The target is a cupin type-2 domain-containing protein from Actinomycetota, possibly one domain of a larger chain. The site combines loops and strands with a neighbouring helical patch, and the binder is a nanobody.

Target sequence: MGRHPVYLESMDMLPVEITTATETLRVGSELATVLATTEETNGDLFAVELQMPPGGGPPVMHRHAPSEIYRVLSGEFAFYITGPDGTTTRRVAGAGETVTLAGDTPHTVRNESTEDAVAFQVHAPGGPMEGFIRSAAELAADHPPTIEEVLDIAERNGIELLGPVPDVHPSW

Starting nanobody: QVQLVESGGGLVRTGGSLRLSCAASGSKFPPAEMKWYRQAPGLQREWIATILSSGYTYYASSVEGRFTGSRENEETVYLYLNNLEPEDTAVYYCEVEYVLPDFGYWGQGTQVTVSS

Structure prediction before any mutation:
């Protein structure tokens, strides 16, 4: 089972792919199973199934122009989100819940639970995150990446790294 | 260049306690977080605790209620191991992360041996 075009009877006559996704990109202990590439969607979307082990997740807050959607499939994710007032809050989303991050929202996403967490994740437009993830995977294949190398690939892909997660203000 | 030094391991009887420490040095960037892992012979490395720069700490279920992590400062953390059991025998590793998960720096490890 691989990628085979499925032609639907429609006016557009464009090939439609129905796939069992098999490409996996590793960023540290996190796995992204590629569901749709940026190229396949003409630049519009990059979609993955993200698996994050206990204790995983980006250690720094970040932001970027593309928006993100997470649909949590199993386990739970802690979202650290900085609002317009500069206050960072922590919200947990579990299976069946959806989190939407508008472009340029400072955030990070972590698995602070004791079990694997899995989500369907989409980036729109797709290029920046796909570019970043693929560059990170390439760095790891050659040598342990330096801090400067990671900062460079983030900058080249329009991802601003904002430093460690700040103190979380109580929600009340 | 970044260096991590773990210490505090040793031989202890079942029910005993140890304090592990980890100190990072050599980077112009502050650590974003520090983590503790352990690896018993023949097993995969197991994440056991994460300590954020804010001091917020969380743990794997395998050490729930027995281990406590704390941060002394930006570059130094502790792991308090209480009520140790033979199954806790492992090399304990500290990892510091700056930007990407698991693209951090590791110490040499410190051996903890729990005897009956």
């Amino acid at each position: 089972m691989g990628r085979h075009p499925v032609y639907l009877e429609s006016m557009d006559m464009l090939p439609v792919e129905i796939t069992t996704a098999t490409e996996t990109l590793r960023v540290g202990s996190e796995l992204a199973t590629v569901l749709a590439t940026t190229e396949e969607t003409n630049g519009d979307l990059f979609a993955v199934e993200l698996q994050m082990p206990p204790g995983g997740g980006p250690p720094v807050m970040h932001r970027h122009a593309p928006s993100e959607i997470y649909r949590v499939l199993s386990g739970e994710f802690a979202f650290y989100i900085t609002g317009p007032d500069g206050t960072t809050t922590r919200r947990v989303a579990g299976a069946g819940e959806t989190v939407t991050l508008a472009g340029d929202t400072p955030h990070t996403v972590r698995n602070e639970s004791t079990e694997d967490a899995v989500a369907f994740q989409v980036h729109a437009p797709g290029g920046p995150m796909e570019g970043f993830i693929r560059s990170a995977a390439e760095l790891a294949a050659d040598h342990p990446p330096t801090i400067e190398e990671v900062l460079d690939i983030a900058e080249r892909n329009g991802i601003e790294l904002l430093g460690p997660v700040p103190d979380v203000h109580p929600s009340w | 260049q970044v260096q991590l030094v773990e210490s505090g391991g040793g031989l202890v009887r079942t029910g005993g306690s140890l304090r592990l420490s980890c100190a990072a040095s050599g980077s112009k960037f502050p650590p974003a977080e520090m983590k503790w892992y352990r690896q018993a012979p023949g097993l995969q490395r197991e994440w056991i605790a994460t300590i954020l720069s804010s001091g917020y700490t969380y743990y794997a279920s395998s050490v729930e209620g027995r281990f406590t992590g704390s941060r002394e400062n930006e570059e130094t953390v502790y792991l308090y191991l209480n009520n140790l059991e033979p199954e806790d025998t492992a090399v304990y590793y500290c990892e510091v992360e700056y930007v990407l998960p698991d693209f951090g720096y590791w110490g040499q490890g410190t051996q903890v041996t729990v005897s009956s």

Numbering runs sequentially along each chain, without an antibody scheme. Every structure and every change in binding here comes from a computer model, not from measurement.

At the start, the binder's CDR3 lies across the target's V27 to E30 stretch and its hydrophobic F132 and V150. CDR1 reaches the target's P59 and I147, and CDR2 faces its charged R110 and E112. Each design edits the template, meaning the best design so far.

What do Y58E, E97F and D102L do together? The binder's Y58 hydrogen-bonds to target R110, E97 touches target P59, and D102 hydrogen-bonds to target S29.

Result: The design ranks far worse, and the model cannot place it reliably. Losing those hydrogen bonds may matter, but no edit can be singled out.

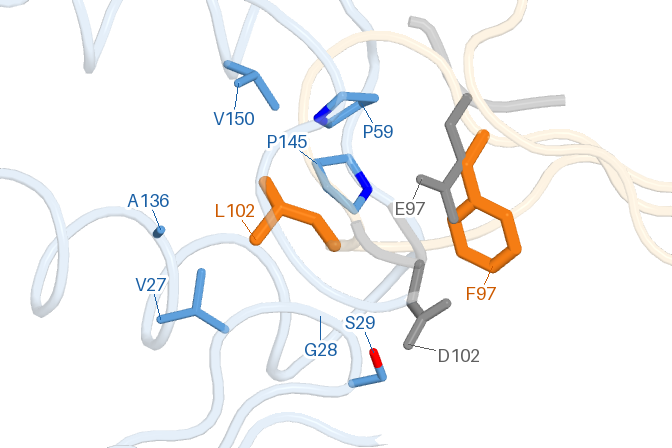
D102L and E97F near target S29 and P59, with old side chains gray, new ones orange and target residues blue. Here and below, any dashes link polar atoms that lie close in one sampled model; the discussion ignores those that don't recur across predictions.

How does Y56L fare? In CDR2, Y56 only grazes target Y80, R90 and E112.

Result: It is a poorer predicted binder. L56 rests against target R90, while the binder's W47 and S54 lose their contacts. A purely hydrophobic side chain may suit this charged patch poorly.

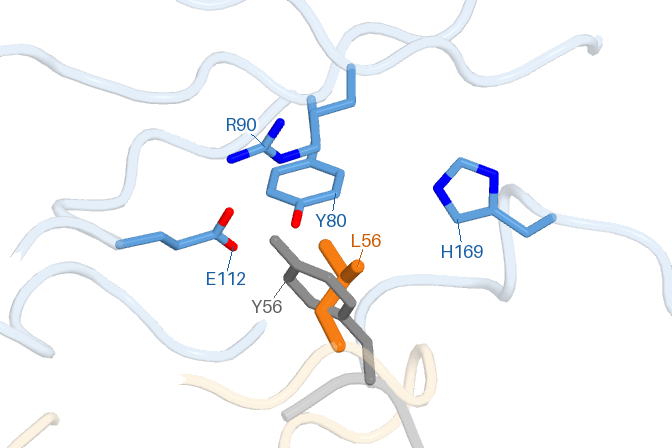
Y56L beside target Y80, R90 and E112.

What about E33R with F103W? The binder's E33 forms a salt bridge with target R110, and F103 lies against target V27, G28, A140 and P145.

Result: The pair is far inferior by the score, with no dependable pose. Arginine facing arginine could repel, and tryptophan could be too large, but either might be responsible.

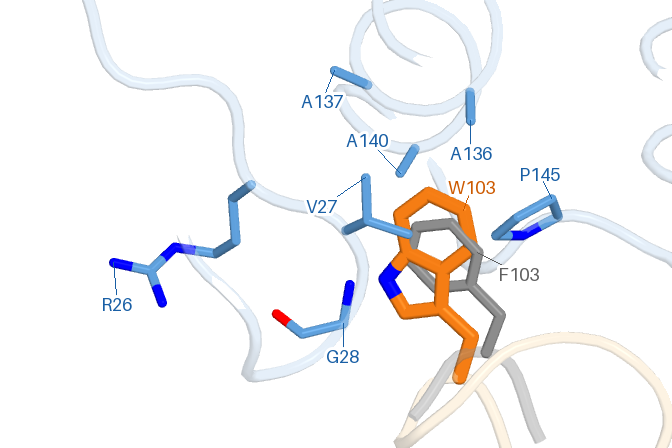
F103W among target V27, G28, A140 and P145.

What happens with T50H? This CDR2 threonine lightly brushes target G55 and R110.

Result: The design ranks far lower and its placement is uncertain. The light contacts explain little, though a ring may simply not fit here.

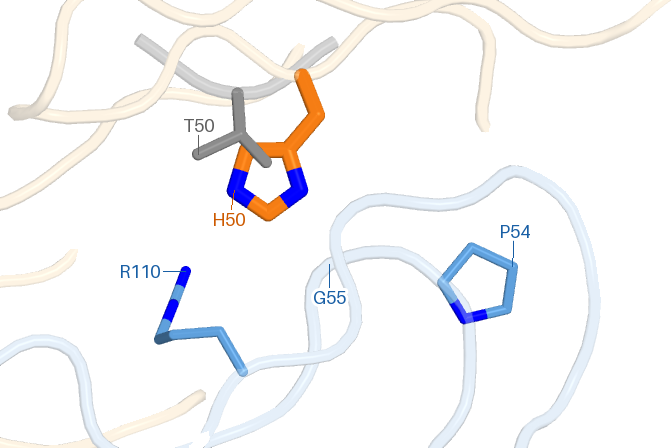
T50H near target P54, G55 and R110.

What does K35N do? The binder's K35 hydrogen-bonds to the backbone of target G55.

Result: Predicted affinity falls sharply. N35 makes no lasting contact, and the binder's W47 leaves target P54 and G55. Asparagine is probably too short to reach the loop that lysine holds.

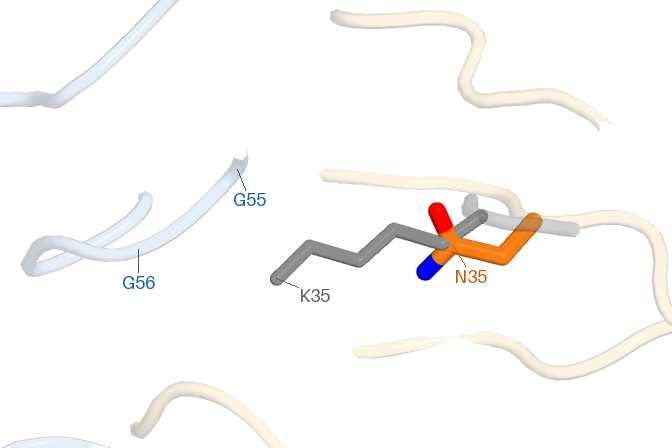
K35N beside target G55 and G56.

How do E33Y and P101Y fare together? Binder E33 pairs with target R110, while P101 in CDR3 sits against target E30, G57 and P58.

Result: This is a much poorer predicted binder, without a trustworthy pose. The lost salt bridge or the added bulk could be the cause.

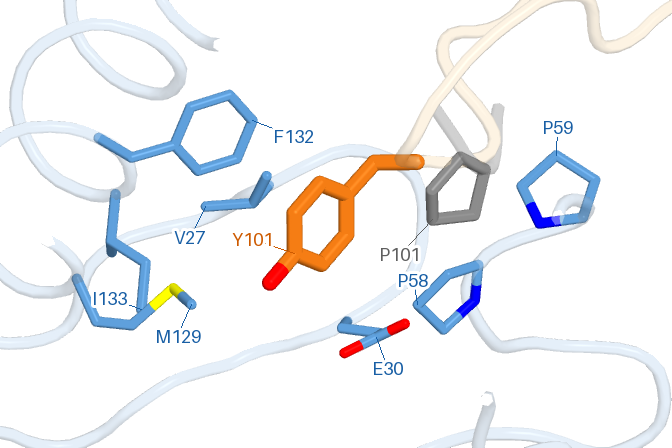
P101Y near target E30, P58 and F132.

What comes of combining P31V, E33Q and Y56R? Binder P31 skims target P164, E33 has its salt bridge to target R110, and Y56 sits at the edge of target Y80, R90 and E112.

Result: The design ranks better and becomes the template. V31 stays peripheral, and Q33 hydrogen-bonds to R110, so a charge at binder position 33 is not essential. R56 forms a salt bridge with E112, though it also lies against the like-charged R90. The new bridge may help, but the edits share the credit.

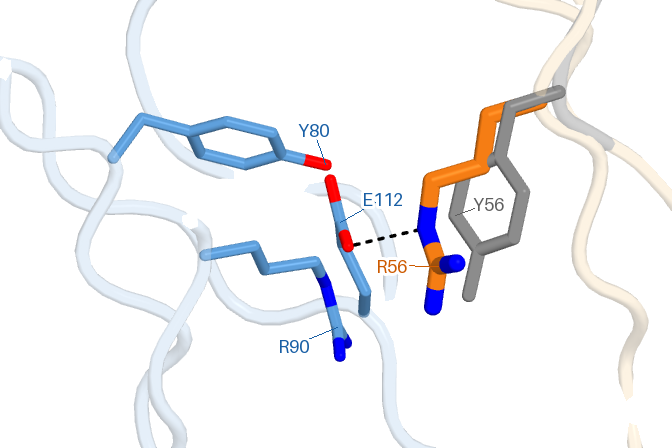
Y56R with target Y80, R90 and E112.

What about P30A with L52F? Binder P30 now touches target P164, and L52 lies just within reach of target P59, Y80, R110 and E112.

Result: The pair ranks far worse and yields no reliable complex. Alanine may loosen CDR1, or phenylalanine may crowd the target surface.

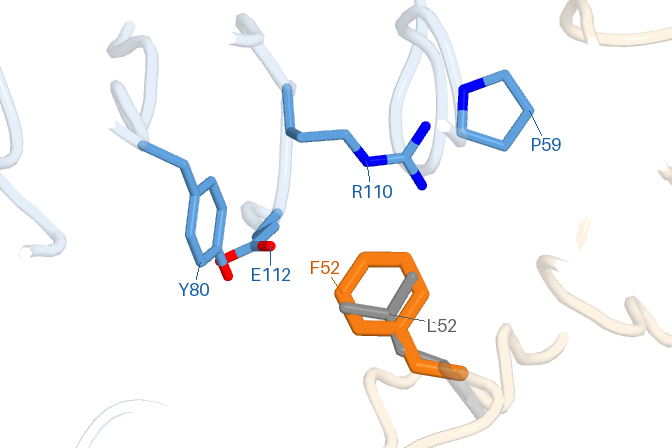
L52F near target P59, Y80, R110 and E112.

What does L100F do? In this template, L100 in CDR3 touches target V150.

Result: The ranking is about the same, so the template stays. F100 reaches target V27, P58 and F132, while the binder's F103 trades target G28 for A136 and V150. The ring seems to rearrange the packing without a net gain.

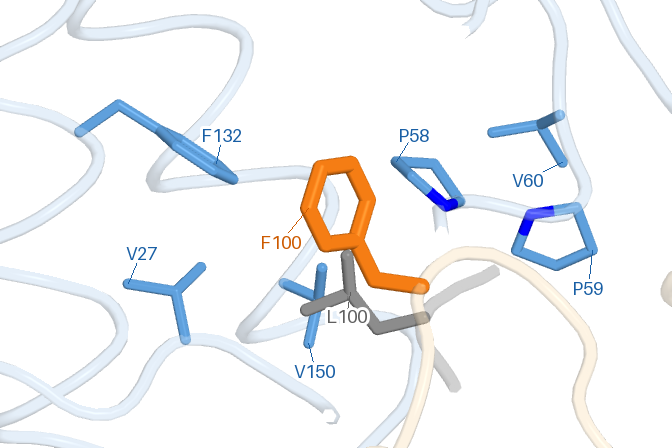
L100F among target V27, P58, F132 and V150.

How do S27I, S54K and R56K fare? Binder S27 grazes target I147, S54 touches target D167, and R56 bridges to target E112.

Result: They are far inferior by the score, and the pose is unresolved. Lysine preserves the charge at 56 and could complement D167 from 54, so simple charge matching does not explain this.

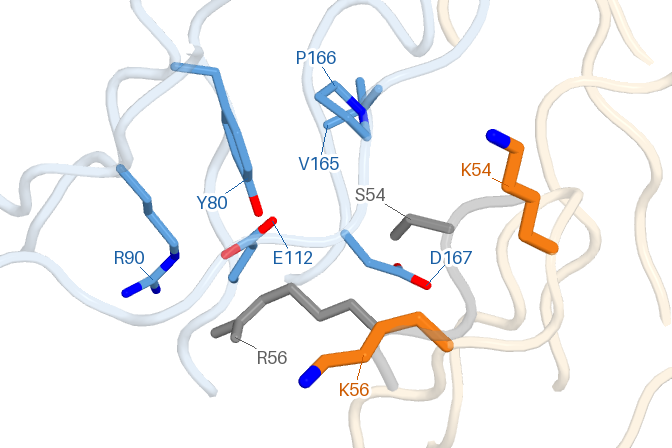
R56K and S54K near target R90, E112 and D167.

What happens with V99G? The binder's V99 rests on target V150.

Result: Predicted affinity falls. G99 only skims target P58, P59, V60 and I147. Glycine gives up hydrophobic packing and probably makes CDR3 more flexible.

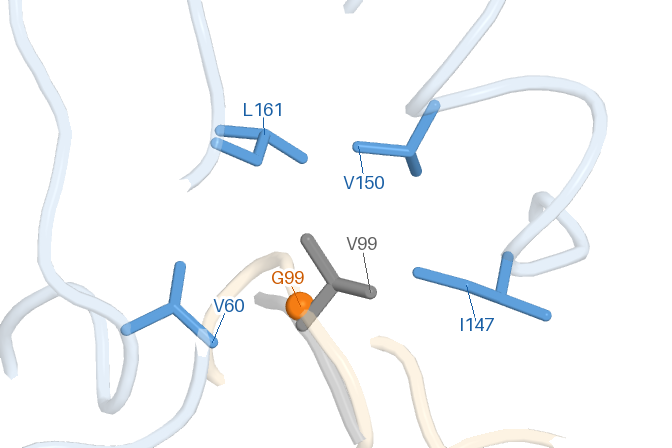
V99G near target V60, I147, V150 and L161.

What does L52Y do alone? Binder L52 makes only glancing contact with target P59, Y80, R110 and E112.

Result: It ranks far lower, with no convincing placement. Together with the design containing L52F, this suggests too little room for an aromatic ring.

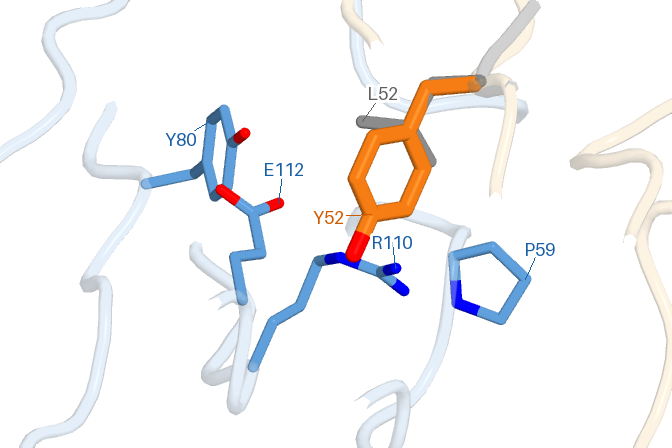
L52Y laid onto the earlier design's pose, near target P59, Y80, R110 and E112.

What if F29Y and Y58F add one hydroxyl and remove another? Binder F29 lies on target I147 and L151, while Y58 touches target G55 and E112 and hydrogen-bonds to R110.

Result: This is a better predicted binder and the new template. Y29 keeps its hydrophobic contacts and adds a hydrogen bond to target E148. F58 stays against E112 but loses the bond to R110. The new bond is a plausible source of the gain, though neither edit is tested alone.

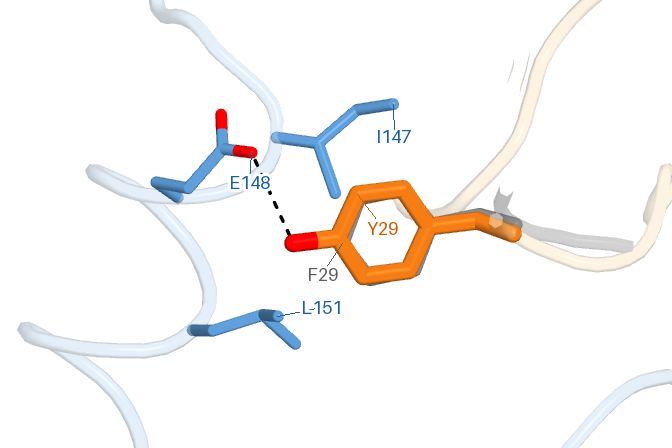
F29Y with target I147, E148 and L151.

What about S54I with R56H? Binder S54 touches target D167, and R56 now lies against target R90.

Result: The design ranks far worse. I54 still meets D167, H56 moves to target H169 and W172, and the binder's P30 and A32 lose target P164. A greasy group beside an aspartate could be costly, as could the shift at 56.

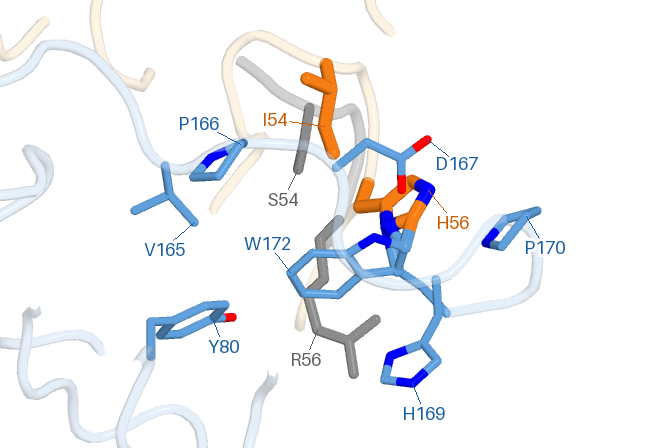
R56H and S54I near target D167, H169 and W172.

How does P30E fare? This CDR1 proline rests against target P164.

Result: Predicted affinity is essentially unchanged, and the edit is not kept. The glutamate also touches P164, so the contact does not appear to require proline.

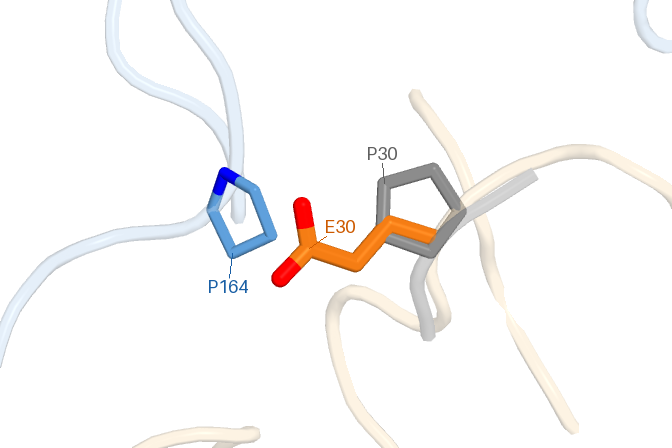
P30E beside target P164.

What do K28T, L52D and F58Y do together? Binder K28 brushes target E148, L52 skims target R110 and its neighbours, and F58 lies on target E112.

Result: The design ranks about level with the template, which stays. D52 forms a salt bridge with R110, and Y58 hydrogen-bonds to target Y80, R110 and E112. However, T28 makes no stable contact, and the binder's Y29 loses E148. Gains and losses may cancel, helped by the cost of stripping water from polar groups.

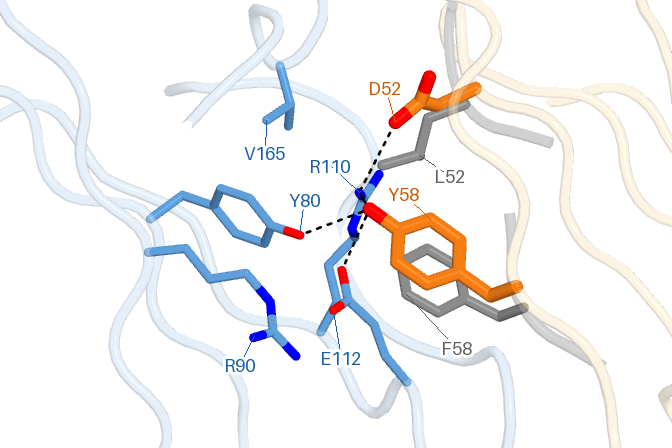
F58Y and L52D with target Y80, R110 and E112.

What does L100F do on the current template? Here the binder's L100 touches target F132 and V150.

Result: Predicted affinity rises, and the edit is kept. F100 settles among target P58, H62, M129, F132, I159 and L161, a largely hydrophobic pocket suited to a ring. The same edit was neutral before F29Y and Y58F, so its value seems to depend on how the rest of the binder positions CDR3.

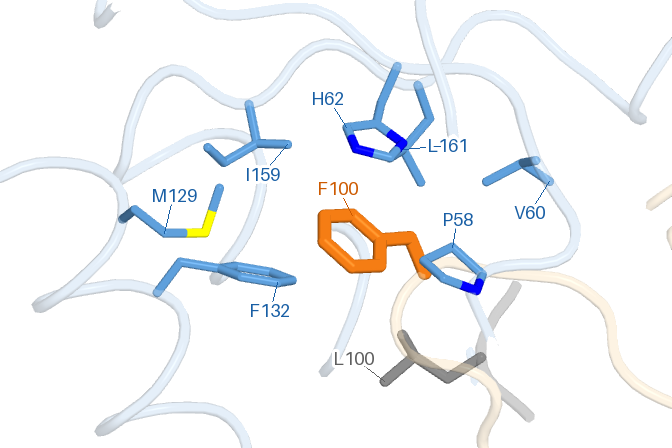
L100F among target P58, H62, M129, F132, I159 and L161.

That design is the best overall. It carries F29Y, P31V, E33Q, Y56R, Y58F and L100F, ranks far better than the start, and has a confidently predicted interface.

Final nanobody: QVQLVESGGGLVRTGGSLRLSCAASGSKYPVAQMKWYRQAPGLQREWIATILSSGRTFYASSVEGRFTGSRENEETVYLYLNNLEPEDTAVYYCEVEYVFPDFGYWGQGTQVTVSS

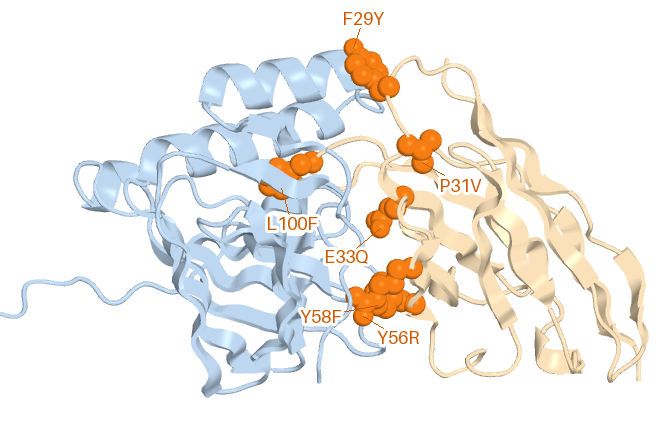
The final complex, with the target pale blue, the binder pale orange and side chains that differ from the start as orange spheres.

The predictions favor a hydrophobic CDR3 against this target: valine at binder position 99 against target V150 and L161, and, in the final setting, phenylalanine at 100 beside target M129 and F132. The binder's P101, D102 and F103 remain throughout, with D102 hydrogen-bonding to target S29, although each is changed only alongside other edits.

Around that core, the predictions favor the long lysine at binder position 35, which reaches the backbone of target G55. The best design also has a tyrosine at 29 for target I147, E148 and L151, a glutamine at 33 to hydrogen-bond with target R110, arginine at 56, and an aromatic ring at 58 against target E112.

The edits to avoid, by these predictions, are rings at binder positions 50 and 52, asparagine at 35, leucine at 56 and glycine at 99. A residue that scarcely touches the target may still have no room to grow, and extra polar contacts do not by themselves guarantee a higher rank.